A binder for this site on the DUF1617 family protein from Shouchella clausii had to cover a chemically mixed, mostly helical surface, where acidic and basic side chains lie among hydrophobic ones. Burying a charge costs it its water, so the problem was to cover the nonpolar parts without stranding the charges between them.

Target sequence: MQVKIKYAYLNATADLFYQMPARGKRSRHLVRVIKVIDERLKLIDEQKMELIKEHSHLNEDGEPKVIKTEDGEHFDIKDLEAFKKDIDELMNESLVIDGGDYEETLLTVKDILLNTDREFQGKEAVLYNYLCEQFEQC

Starting minibinder, 68 residues: NNEDYYMSIREAFIAKIQIAVRKRFKSLSSVFFVRLRYVLKNNPEFSQEELVELAKKLVKEELEKQKQ

A model of the two together, with the target as the first chain:
Amino acid sequence: MQVKIKYAYLNATADLFYQMPARGKRSRHLVRVIKVIDERLKLIDEQKMELIKEHSHLNEDGEPKVIKTEDGEHFDIKDLEAFKKDIDELMNESLVIDGGDYEETLLTVKDILLNTDREFQGKEAVLYNYLCEQFEQC
Amino acid sequence: NNEDYYMSIREAFIAKIQIAVRKRFKSLSSVFFVRLRYVLKNNPEFSQEELVELAKKLVKEELEKQKQ
């Protein structure tokens, strides 16, 4: 079993799984998937900071320069459209969770997802349908 | 689109907060970091300074719970 989730959806996915009611073994498997997602989000955060460093004016210490506006602190980005493009390319990548050691975890989370009686609407309903498709493809 | 532009800047700042908290507070769990990111993203009206203060509050509360 293999589940593929686009980076752009990872945070919302983890949030949805965090909100799922579960007890015992089912709760442990939800937390296990959340940990896998968070480990990738940690890497994505680091990659975003590298992109900021590449696209920002640097201060004397070689760190991204920060400027203050009435809105608060901002990175001094040289070309906002180029920065947005590189961020979008990153966020279009996917996390792949391969079965193996995760086989039972993925099957358990699939069962929780497909059999929930939670109601979803708006953007959350779109996300829910996407996740059902990703878990059913395997 | 306009949402993607502002979301990229705000998400980059939220990434900065996440990295700083992970580096400083190594006892915090993956569930905490998912919650932290969720809360920061769902306050789009907050200034960057207000996001920092909110993160500090959530960290303080979590560390107090770990002592009990």
């Amino acid at each position: 079993m293999q589940v593929k989730i686009k980076y752009a959806y990872l945070n919302a996915t983890a949030d949805l799984f965090y909100q799922m009611p579960a007890r015992g073994k089912r709760s442990r498997h939800l937390v296990r998937v959340i940990k896998v997602i968070d480990e990738r989000l940690k890497l994505i955060d680091e990659q975003k900071m590298e992109l900021i460093k590449e696209h920002s004016h640097l201060n004397e210490d070689g760190e991204p320069k920060v400027i203050k506006t009435e809105d608060g602190e901002h990175f001094d980005i040289k070309d906002l459209e180029a920065f947005k493009k590189d961020i979008d390319e990153l966020m279009n990548e996917s996390l792949v969770i391969d079965g193996g050691d995760y086989e039972e975890t993925l099957l358990t989370v699939k069962d929780i997802l497909l059999n929930t009686d939670r109601e979803f609407q708006g953007k959350e309903a779109v996300l829910y349908n996407y996740l059902c498709e990703q878990f059913e493809q395997c | 689109n306009n949402e993607d532009y502002y979301m990229s800047i705000r998400e980059a700042f939220i990434a900065k907060i996440q990295i700083a908290v992970r580096k400083r507070f190594k006892s915090l769990s993956s569930v905490f970091f998912v919650r932290l990111r969720y809360v920061l993203k769902n306050n789009p009206e907050f200034s960057q300074e207000e996001l920092v203060e909110l993160a500090k509050k959530l960290v303080k509360e979590e560390l107090e719970k770990q002592k009990q």

All structures and binding changes here came from a prediction model, with nothing measured at the bench. A script chose the mutations, always in the binder, and each variant was compared with the parent, the best design up to that point.

S30Y/R37S changed two residues in helix 2. S30 had rested against target K35 and hydrogen-bonded to target D38, while R37 had touched target N11 and L41 and formed a salt bridge with D45. The pair was predicted to be severely damaging. No reliable pose emerged; crowding at 30 or the lost charge at 37 could have been responsible.

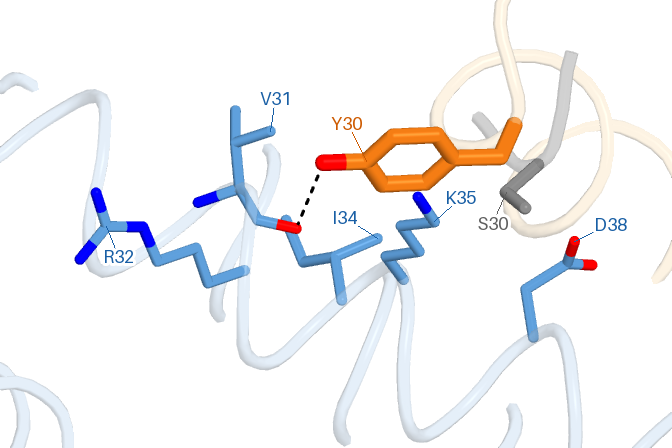
S30Y near target K35 and D38, with the old side chain gray, the new one orange and target residues blue. Throughout, dashed lines are the polar contacts of just the one model drawn; the text counts only contacts that most of the models share.

K16R/Y38F altered a helix 1 lysine lying on target M49 and F75 and a helix 2 tyrosine lying on target D15. Predicted affinity was higher, and this variant became the parent. Both new residues kept those partners, while binder A12 and F13 gained contact with target F75. Helix 1 may have seated more closely, but neither mutation could be credited alone.

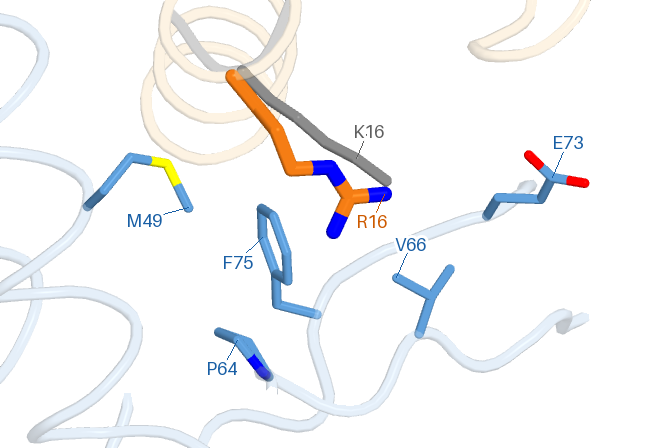
K16R beside target M49 and F75.

R37Y replaced the arginine that paired with target D45 and touched N11 and L41, close to the like charge of target K48. The calculation disfavored it. Tyrosine kept only N11, and binder R35 lost its salt bridge to target D15, suggesting that a neutral ring served this acidic stretch less well than a cation.

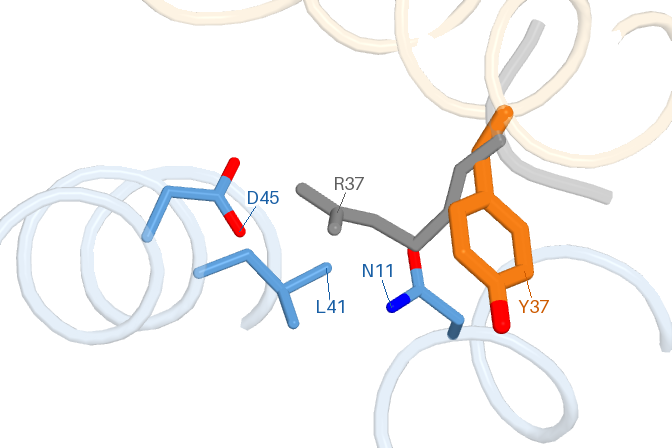
R37Y among target N11, L41 and D45.

In I9L/F33Q, the helix 1 isoleucine had packed against target H74, F75 and I77, and the helix 2 phenylalanine had only grazed target D38. The pair was predicted to be tolerated, without displacing the parent. L9 reached target I77 and F83, apparently trading one hydrophobic contact for another, and Q33 stayed peripheral.

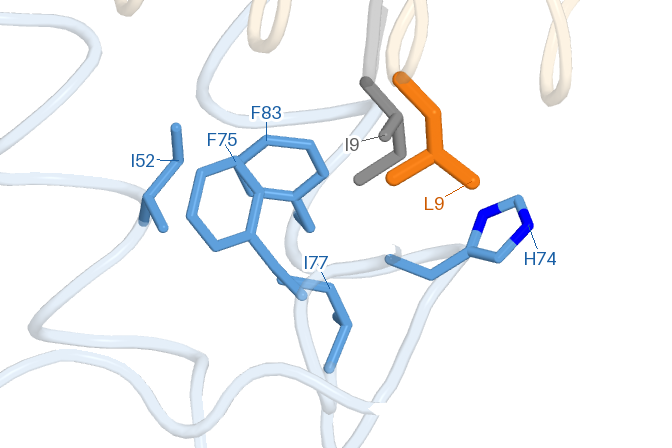
I9L near target H74, F75, I77 and F83.

D4L/Y6F lay in the N-terminal loop, where D4 had touched target K84 and Y6 target H74. Predicted affinity was essentially unchanged, and the parent stayed. L4 still met K84, while F6 had no lasting partner, so the aspartate's charge and the tyrosine's contact seemed dispensable in this pose.

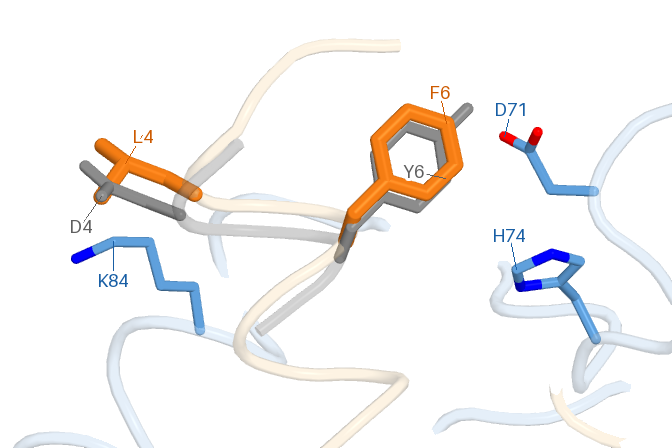
Y6F and D4L with target D71, H74 and K84.

Y6K/I19Y/F38N replaced residues touching target H74 (Y6), D45, E46 and M49 (I19, in helix 1), and D15 (F38). The calculation strongly disfavored the set. K6 found no steady partner, Y19 lost D45, and N38 merely brushed N11 and D15. Poorer packing along both helices was a plausible cause, though the mutations were not separated.

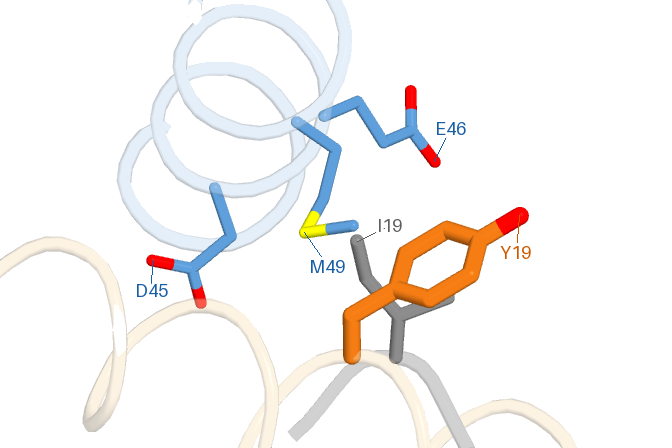
I19Y against target D45, E46 and M49.

Q18R changed a helix 1 glutamine that had scarcely reached target D45. It was predicted to be advantageous and was carried forward. R18 formed a salt bridge with D45 and a hydrogen bond to target N11, probably because arginine offered both reach and a complementary charge. The pose also shifted: binder M7 met target K48 and I52, and binder E11 lost its salt bridge to K48.

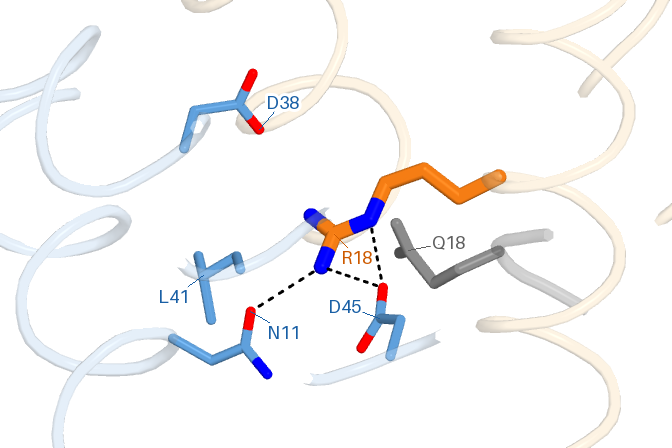
Q18R among target N11, D38, L41 and D45.

M7V/K26P/R35K involved a loop methionine on target K48, M49 and I52, a loop lysine with no steady partner, and a helix 2 arginine on target Y18. The calculation favored the combination, making it the new parent. V7 sat against target I52 and F83, P26 made no stable contact, and K35 kept Y18. Valine may have fitted the hydrophobic patch better, or proline may have stiffened the loop between the helices.

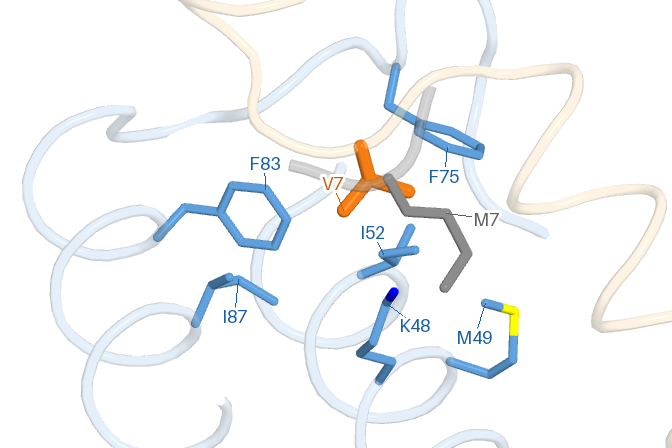
M7V near target K48, M49, I52 and F83.

R18Y/R22D removed two helix 1 arginines: R18 had engaged target N11 and D45, and R22 had paired with target D38 while lying along K42. Predicted affinity was much lower. Y18 hydrogen-bonded to D45 and D22 formed a salt bridge with K42, but these evidently did not make up for two cations facing the target's acids.

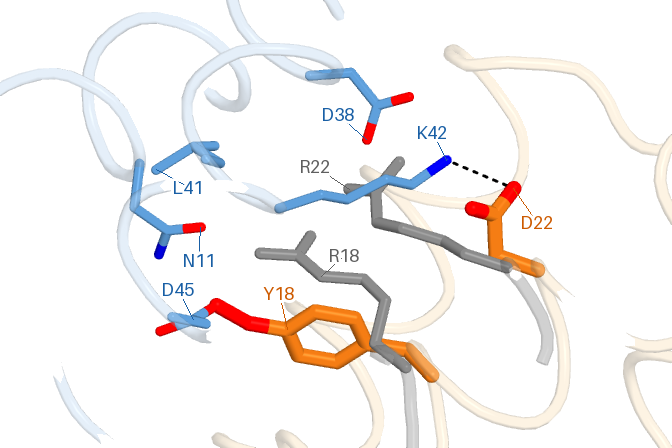
R18Y and R22D with target N11, D38, K42 and D45.

V7I enlarged the loop valine resting on target I52 and F83. It was predicted to be tolerated, with no gain, and was not kept. I7 held I52 and exchanged F83 for K48, suggesting room for either branched side chain.

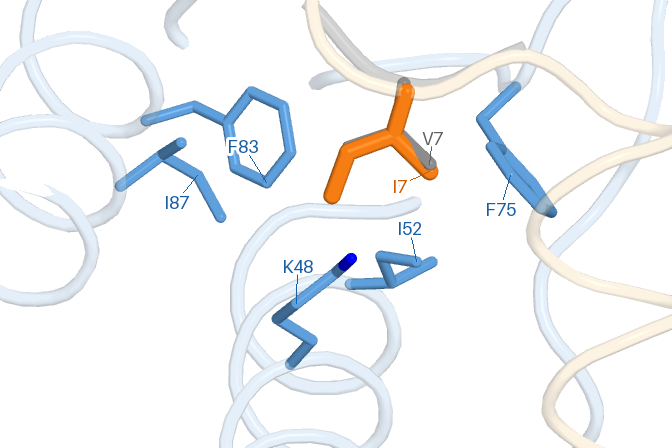
V7I near target K48, I52 and F83.

R16L replaced an arginine that by then touched only target M49. The calculation was indifferent, so R16 stayed. Leucine made the same contact, implying that this position supplied nonpolar surface more than charge.

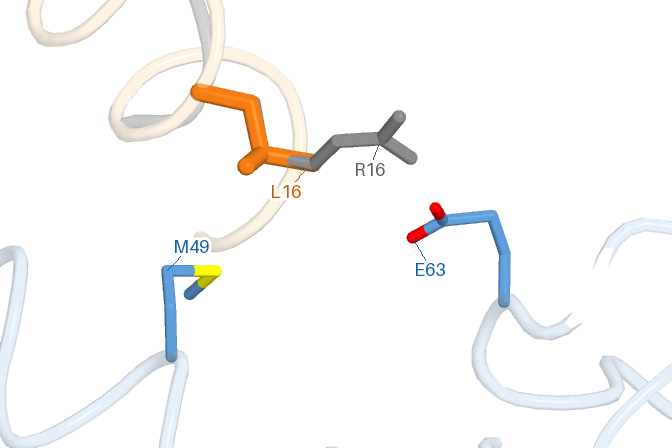
R16L with target M49 and E63.

D4Y/S30L/V31M changed a loop aspartate grazing target L80, the serine hydrogen-bonded to target D38, and a helix 2 valine packed on target Y18 and V31. It was heavily disfavored by the calculation, which produced no dependable pose. As with S30Y, a bulky residue had replaced the serine, hinting at tight space there, although the other mutations could have contributed.

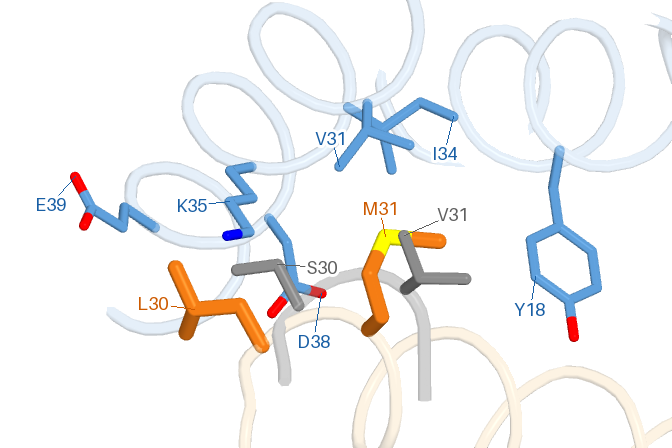
V31M and S30L near target Y18, V31, K35 and D38.

K35R restored the original arginine where binder K35 lay on target Y18. Predicted affinity barely moved, and lysine was retained. Arginine touched the same ring, so the earlier gain from M7V/K26P/R35K probably came from position 7 or 26.

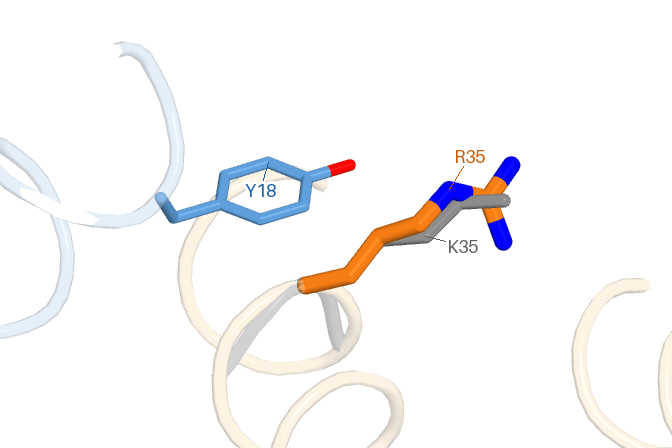
K35R beside target Y18.

N2F replaced an N-terminal asparagine in faint contact with target H74. It was predicted to be neutral and was not adopted. F2 packed against H74, but an extra contact from a probably mobile tail seemed to count for little.

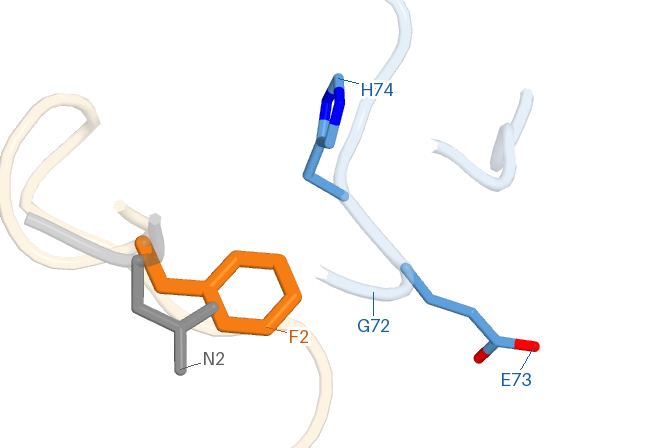
N2F near target G72, E73 and H74.

K35F/R37E altered the lysine on target Y18 and the arginine that, in this parent, touched target N11 and paired with D15. The prediction was for severe damage, and no convincing pose was found. Glutamate facing D15 would turn attraction into repulsion, a likely cause, though the phenylalanine was never tested alone.

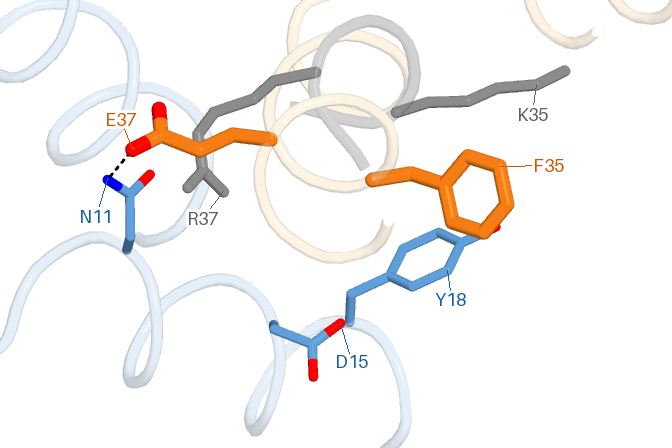
R37E and K35F with target N11, D15 and Y18.

Y6F/A12R/R22Y replaced a loop tyrosine now lying on target K84, I87 and D88, a helix 1 alanine against target M49 and F75, and the arginine paired with target D38. Predicted affinity fell steeply, and the model could not place the binder with confidence. Forcing a long cation into the alanine's hydrophobic niche and losing the D38 salt bridge were both plausible explanations.

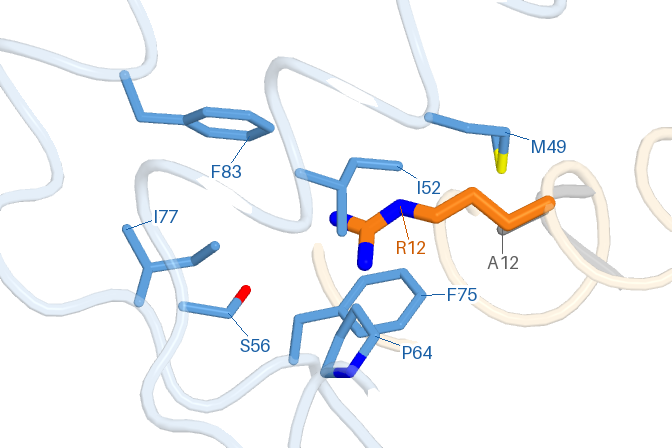
A12R near target M49, I52 and F75, with the variant laid onto the parent's pose.

R18Y by itself replaced the arginine bonded to target N11 and D45. It was predicted to be damaging, though less so than R18Y/R22D. Tyrosine hydrogen-bonded to target D38 and packed on L41, K42 and D45, but its own salt bridge was gone, as was that between binder R37 and target D15. Charge pairing seemed to matter more here than added packing, and the comparison suggested that R22D had carried a cost of its own.

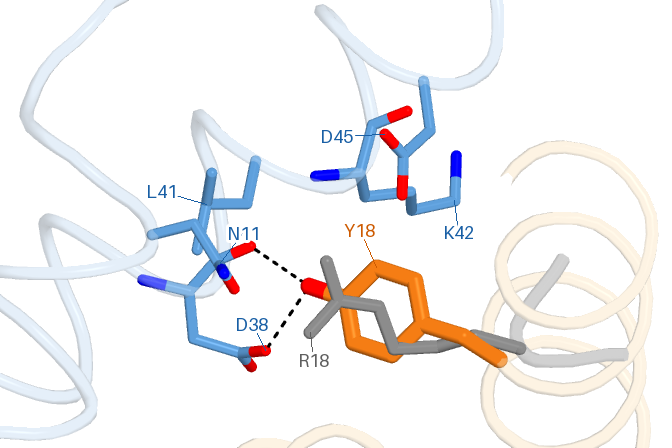
R18Y among target N11, D38, L41, K42 and D45.

The best design overall carried M7V/K16R/Q18R/K26P/R35K/Y38F. It had a confidently modelled interface and was predicted to bind far better than the starting design.

Final sequence: NNEDYYVSIREAFIARIRIAVRKRFPSLSSVFFVKLRFVLKNNPEFSQEELVELAKKLVKEELEKQKQ

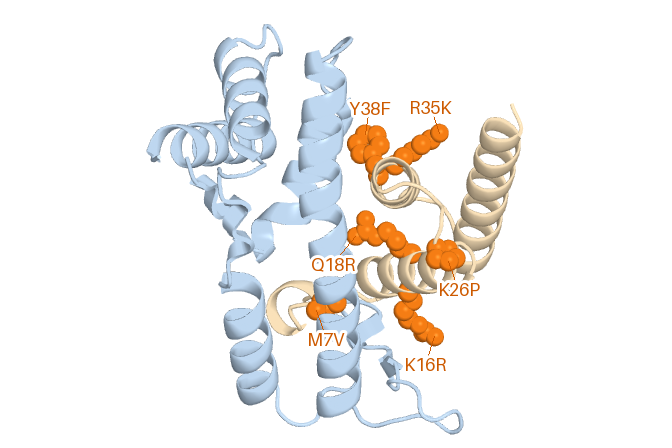
The final complex, with the target pale blue, the binder pale orange and side chains that differ from the start as orange spheres.

The predictions favored a binder that met the target's acids with arginines: R18 at target D45 and N11, R22 at D38, and R37 at D15. The evidence was clearest at 18 and 37, where tyrosine alone was disfavored. They also favored nonpolar cover of target M49, I52, F75 and F83, supplied by binder V7, I9, A12 and the stalk of R16, with some freedom among aliphatic residues at 7, 9 and 16. Binder I19 lay along target D45 and E46, while V31, V34, F38 and a long basic residue at 35 surrounded target Y18. Extra hydrophobic bulk at the N-terminus brought no predicted gain. The changes to avoid were loss or reversal of the three arginine charges and, on the weaker evidence of combined mutations, large side chains at 12 and 30, where the best design kept a small alanine and a serine hydrogen-bonded to target D38.